Researcher: This site on a YunG family protein from Micromonospora mixes oily side chains with charged ones, across helices and loops. A binder has to cover the first kind without burying the second unpaired.

The target is MTYEEHDRRSVPLAIDLEMLRPVLRASWGADTCDPHDVEDWHAGNAARGQCGVTALIIQDLLGGELILGEVRAGDAKVGHHYWNRLADGREVDLTADQFHPPEVVVGGQAQQRPPGPPERCRRQYEILRDRVFVALYGGRSVNRSAS

The starting binder is MKKKKKLLKILKEIEENESEYIKEGKEYFKELGYDVSDKELKKVVEDFIESIISFIEDIEDIDKTDEEYIEAVKGAAFQASLSSLLIKLKKKKQ

Predicted starting complex, target first:
């Protein structure tokens, strides 16, 4: 849902975060997971390895900035973490639940995104984007139950 | 109570149609060159169910949620579960 409420009637369907969040979570799979994390991915931690591709799709659909932070375990840097800052200033981290102690995210700097699809995790991004797009815009055609 | 009632209805539908999900999964993998077992596809259905439980629990207002949206998310969840098995099968062929 946009904050420009007076424009709602001129847009056939507005995508907001509450609509997007469950679609993203249902769409995560081993095929959308960062290849470096895929051995750790399972349905019980579906968010694992999904932060980059998820942040890109949120930015595609809702705008705003990409935010990059560092993942630490004690004194060791163990990785990076991406999330979003929307145009209205809200920070959104749909994949924060992937982490377990002692992992913590520190920092957070806005990142510029080159135009077009990403080079890193491009295949995973395209799969997730396509799956999300079908669910948001074409969903009636995917009914598996005949009864 | 409304979420629980909706969840149980959806889970009953999946269980009553498990053979149809398995048949669809076998067809999907056959077209990709894989011969998968019923056991593997039952695991796909279990993962699909786990995803649906999470999805329904995450909905803030089930009464204001379109049935077409719910069906679309079910489709995405099943596709994600199938494709996750595909990744495991591709690793074994390497």

Modeller: Bear in mind that every structure and change in binding we discuss is computed, not measured.

Researcher: The binder's D47, in its second helix, rests against the target's loop residue A43. Which binds more strongly, D47K or the starting design?

Modeller: The starting design is predicted to be far stronger. With lysine, no reliable bound arrangement emerges. Reversing the charge or lengthening the side chain could be responsible, but the lone alanine contact doesn't explain it.

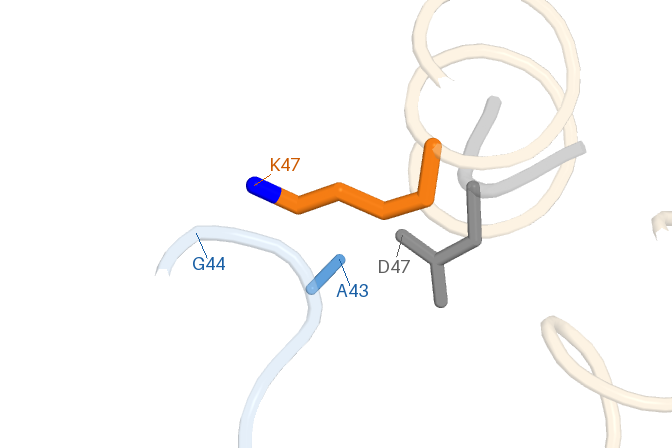
D47K near the target's A43 and G44, with the old side chain gray, the new one orange and target residues blue. Each close-up shows one of several predicted models, with close polar atoms joined by dashes; a bond that most other predictions lack is treated as absent in the text.

Researcher: In the binder's third helix, S83 touches and hydrogen-bonds to the target's D31. With S83G, should we expect improvement?

Modeller: Yes, a large one, and this becomes the best design so far. Glycine only grazes D31, and the binder's A76 loses its packing against the target's R131. Lost contacts don't explain a gain, though removing the side chain may let the helix settle more comfortably.

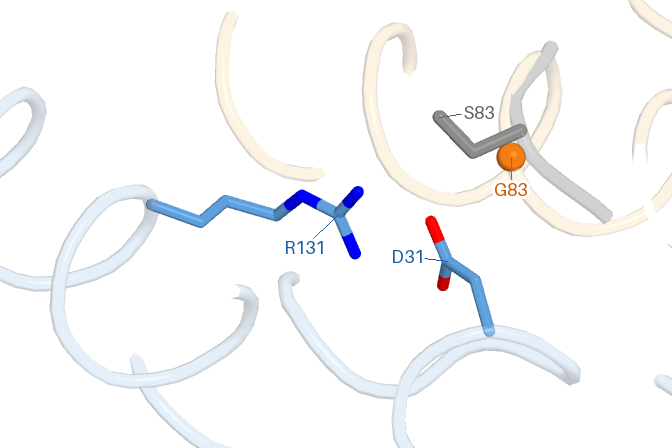
S83G with the target's D31 and R131.

Researcher: The binder's E50 skims the target's A43 and G44, while its S84 hydrogen-bonds to the backbone of A30 and lies against W41. Do E50I and S84T together give better affinity?

Modeller: Yes, predicted affinity is better, and both join S83G in the best design so far. I50 sits against A43. T84 keeps the hydrogen bond and W41 contact, and now also packs against A30. Both add nonpolar surface beside alanines, which plausibly helps, but I can't divide the credit.

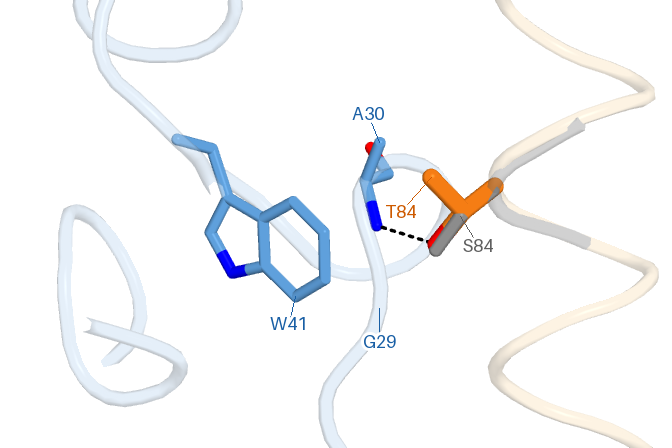
S84T with the target's G29, A30 and W41.

Researcher: A80, in the binder's third helix, now nestles against the target's S27 and R131. Will A80Y let it engage more strongly?

Modeller: No, far less strongly in the prediction, with no convincing placement on the target. A space that suits a methyl group probably can't take an aromatic ring. Alanine stays.

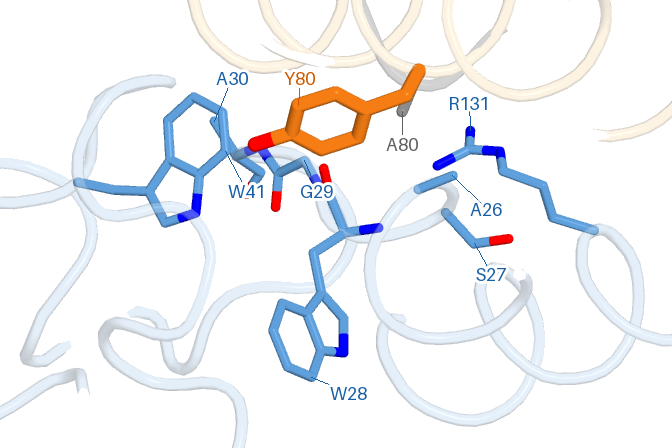
A80Y laid onto the earlier design's pose, with target residues including S27, W28 and R131.

Researcher: In that helix, E68 has no lasting target contact, and A76 brushes the target's A26, S27, R131 and A135. Should E68Q with A76G go into affinity maturation?

Modeller: No, the pair is predicted to undermine binding badly. Q68 finds no steady partner, and G76 brushes only A26 and R131, although the binder's D58 gains contact with the target's P22. Glycine may loosen the helix here, or the lost negative charge may matter. This candidate can't separate the two.

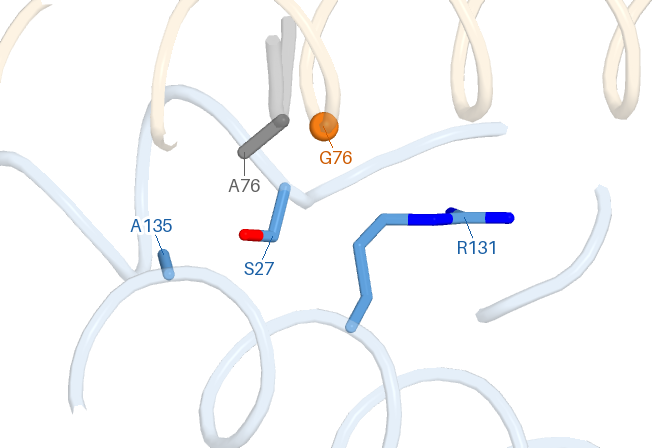
A76G with the target's S27, R131 and A135.

Researcher: The binder's Y69 hydrogen-bonds to the backbone of the target's M19 and leans on M19 and V23. Its A72 meets A135. Does Y69V with A72M strengthen the hold?

Modeller: No, predicted binding stays roughly where it was, so neither is kept. V69 loses the hydrogen bond and only skims M19 and P22, while M72 reaches M19, V23, A135 and L136. The binder's V73 also gains contact with P22 and A26, and its E68 forms a salt bridge with R140. These gains may offset the missing tyrosine.

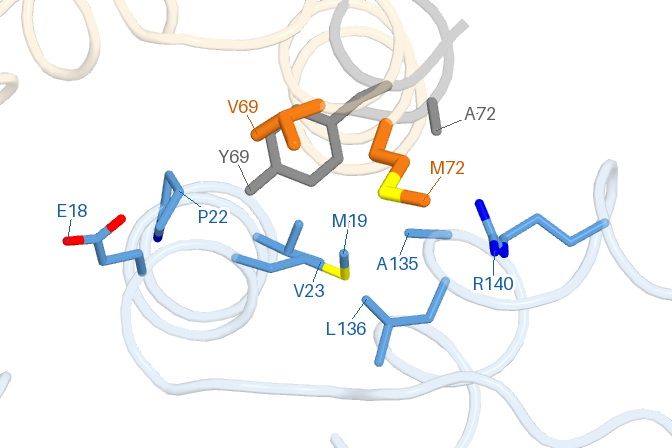
Y69V and A72M with target residues including M19, V23, A135 and L136.

Researcher: The binder's V73 lightly touches the target's P22, V23 and A26, and its A80 sits against S27 and R131. How does V73W with A80Q rank against the best design so far?

Modeller: The best design so far appears to bind far more strongly, and the candidate has no dependable docked position. Both swaps add bulk facing the target, so either could cause crowding.

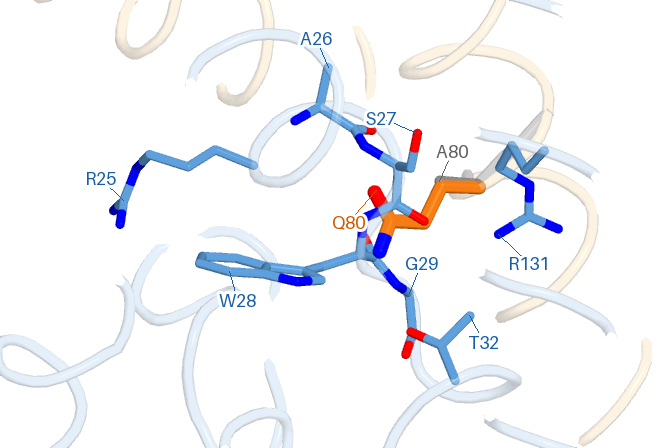
A80Q laid onto the earlier design's pose, with target residues including A26, S27 and R131.

Researcher: The binder's E68 still lacks a steady partner. If we introduce E68D alone, should we expect improvement?

Modeller: No, expect no meaningful change, and glutamate stays. Aspartate makes no lasting contact either, so length seems unimportant. Since the charge is preserved, this doesn't tell us whether charge matters.

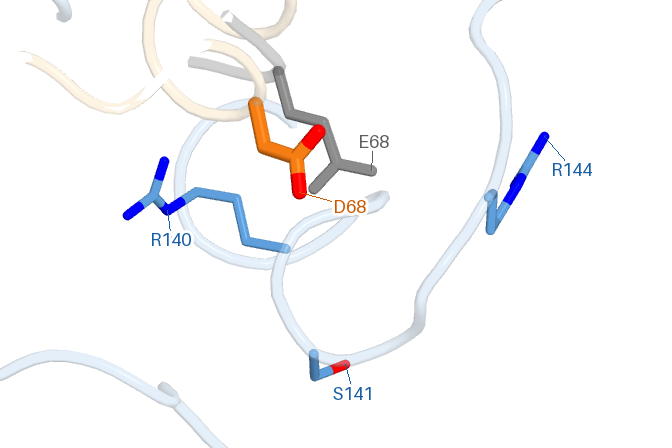
E68D with the target's R140, S141 and R144.

Researcher: The binder's T84 hydrogen-bonds to the backbone of the target's A30 and fits against A30 and W41. Does T84M give better affinity?

Modeller: No, predicted affinity is much poorer, and the complex becomes uncertain. Methionine has no hydroxyl for that bond and may be too long for the space. Threonine stays.

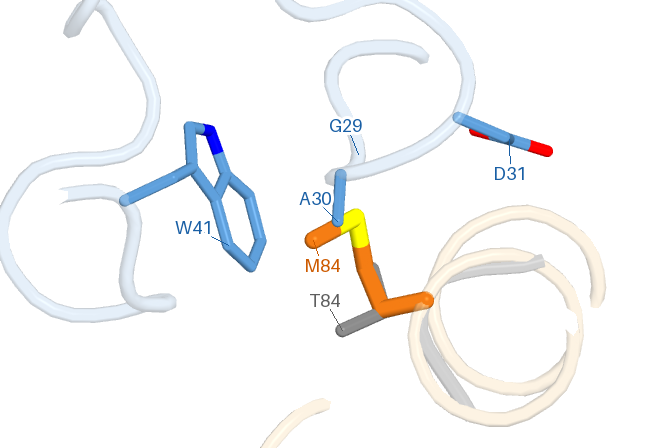
T84M laid onto the earlier design's pose, with the target's G29, A30, D31 and W41.

Researcher: G75, in the binder's third helix, makes no steady target contact. Will G75A let it engage more strongly?

Modeller: No, about as strongly in the prediction, so it isn't adopted. Alanine generally favors helices, but it finds no steady contact either, which may be why it makes little difference.

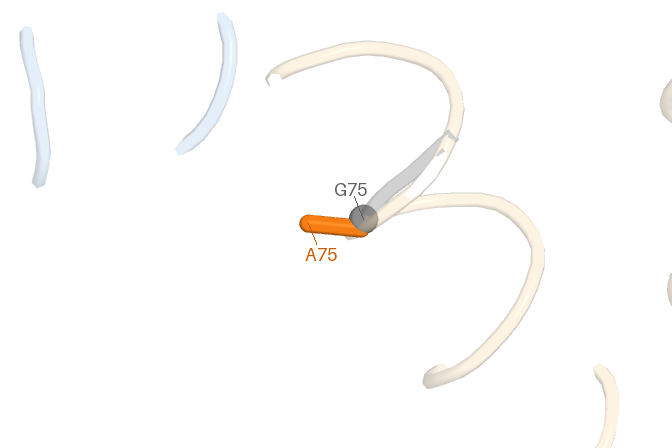
G75A, with no target residue close enough to be drawn.

Researcher: F55, in the binder's second helix, lies against the target's P22, while its Y69 contacts V23 and M19, with that backbone hydrogen bond. Should F55Y with Y69M go into affinity maturation?

Modeller: It's optional, since predicted binding seems unaffected, and the best design so far stands. Y55 still meets P22, and M69 keeps contact with M19 but loses V23 and the hydrogen bond. The binder's V73 and A76 gain packing against P22 and S27, respectively. That hydrogen bond looks dispensable, at least when neighbors pick up contacts.

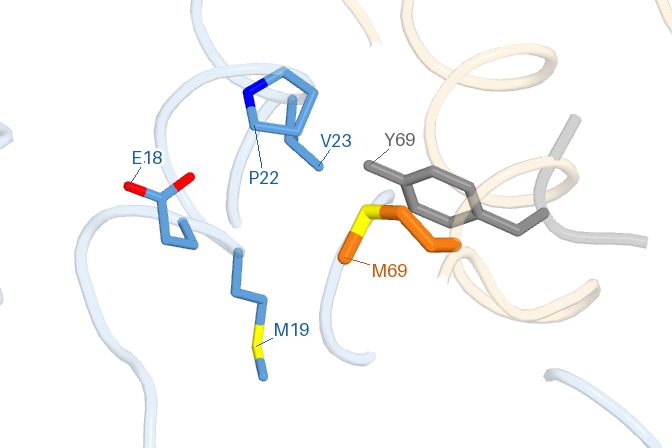
Y69M with the target's E18, M19, P22 and V23.

Researcher: Back to the binder's A80, against the target's S27 and R131. Does A80M strengthen the hold?

Modeller: No, predicted binding gets much weaker, with no trustworthy fit. Flexible methionine fares as poorly as tyrosine, which suggests that the problem is size. Alanine stays.

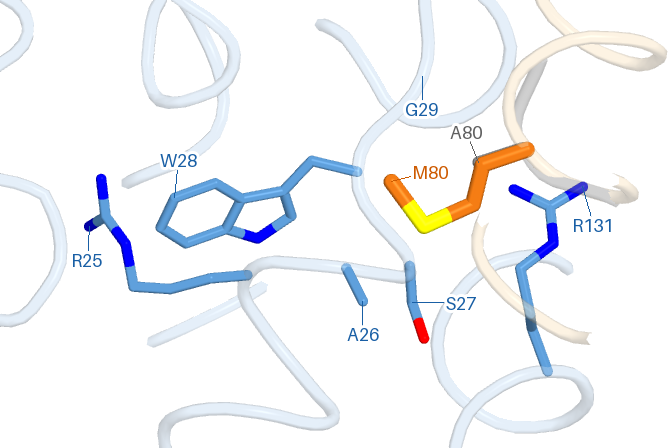
A80M laid onto the earlier design's pose, with target residues including S27, W28 and R131.

Researcher: The binder's T84 has its hydrogen bond to the target's A30 and its packing with A30 and W41. Which binds more strongly, T84A or the best design so far?

Modeller: The best design so far, by a wide predicted margin. Alanine loses the hydrogen bond and hardly reaches either residue. With both a smaller and a larger nonpolar side chain faring badly, I infer that this spot needs a compact one bearing a hydroxyl.

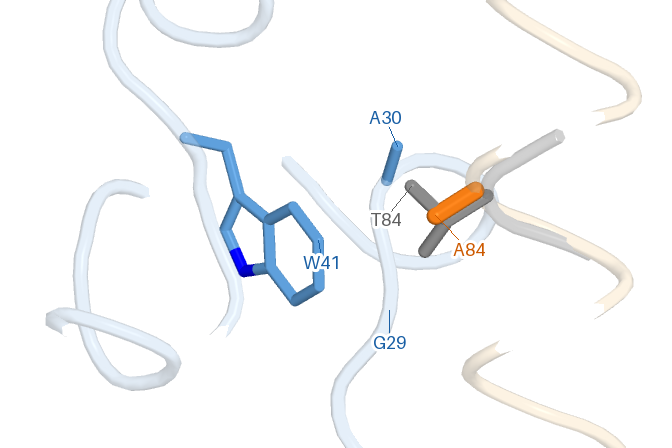
T84A with the target's G29, A30 and W41.

Researcher: The binder's F55 rests on the target's P22, and its A80 on S27 and R131. With F55Y and A80Q together, should we expect improvement?

Modeller: No, expect a steep decline, with no credible binding arrangement, so neither is kept. Glutamine is the likelier cause, because F55Y was tolerated alongside Y69M and every candidate enlarging position 80 has fared badly. Still, A80Q hasn't appeared alone.

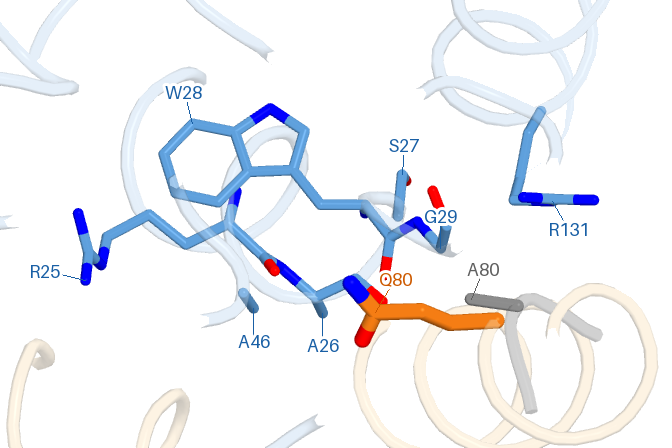
A80Q laid onto the earlier design's pose, with target residues including S27, R131 and A46.

Researcher: I87, further along the binder's third helix, contacts the target's A30 and D31. Does I87R give better affinity?

Modeller: No, predicted affinity is about equal, and isoleucine stays. Arginine touches the same residues without forming a salt bridge to D31. Its hydrocarbon stretch probably stands in for isoleucine.

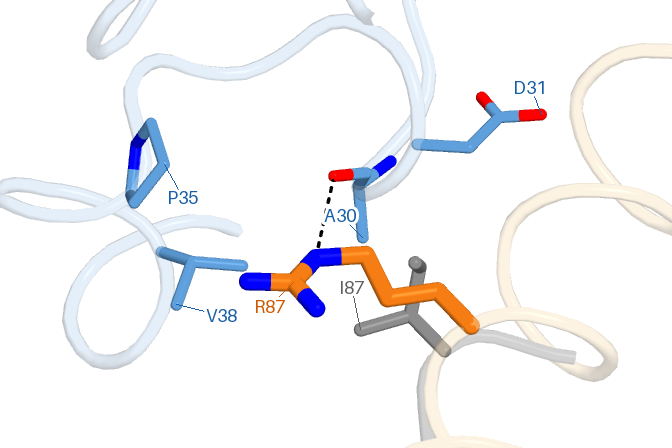
I87R with the target's A30, D31, P35 and V38.

Researcher: Which design comes out best overall?

Modeller: The one carrying E50I, S83G and S84T. It is predicted to bind far better than the start, with a confidently modelled interface.

Its sequence is MKKKKKLLKILKEIEENESEYIKEGKEYFKELGYDVSDKELKKVVEDFIISIISFIEDIEDIDKTDEEYIEAVKGAAFQASLGTLLIKLKKKKQ

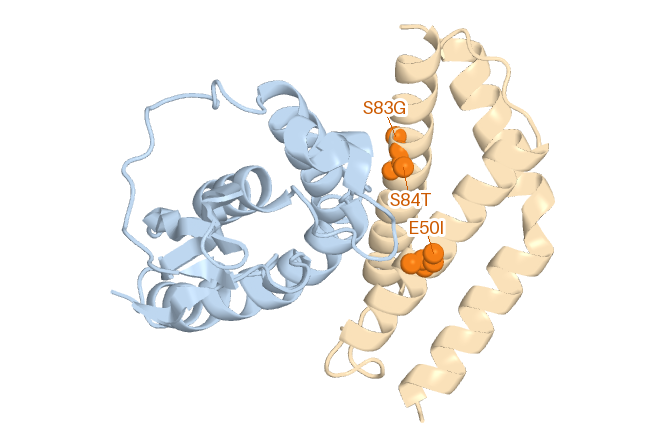
The whole final complex, with the target pale blue, the binder pale orange and side chains that differ from the start as orange spheres.

Researcher: So what does this target want from a binder?

Modeller: The predictions favor a helix with compact side chains along the target's S27 to D31 stretch: alanine at binder position 80, glycine at 83, and threonine at 84, hydrogen-bonding to A30's backbone and touching W41.

Around that center, they favor nonpolar surface from binder positions 69 and 72 against the target's M19, V23 and A135, with some freedom in how it is supplied. The binder also places an aromatic ring at 55 on P22, D47 and I50 on A43, and isoleucine or arginine at 87 on A30 and D31. Its D58 and K91 form salt bridges with the target's R21 and E39, though no swap tests them.

The predictions argue against bulk at 80, losing the hydroxyl at 84, lysine at 47, and combining E68Q with A76G.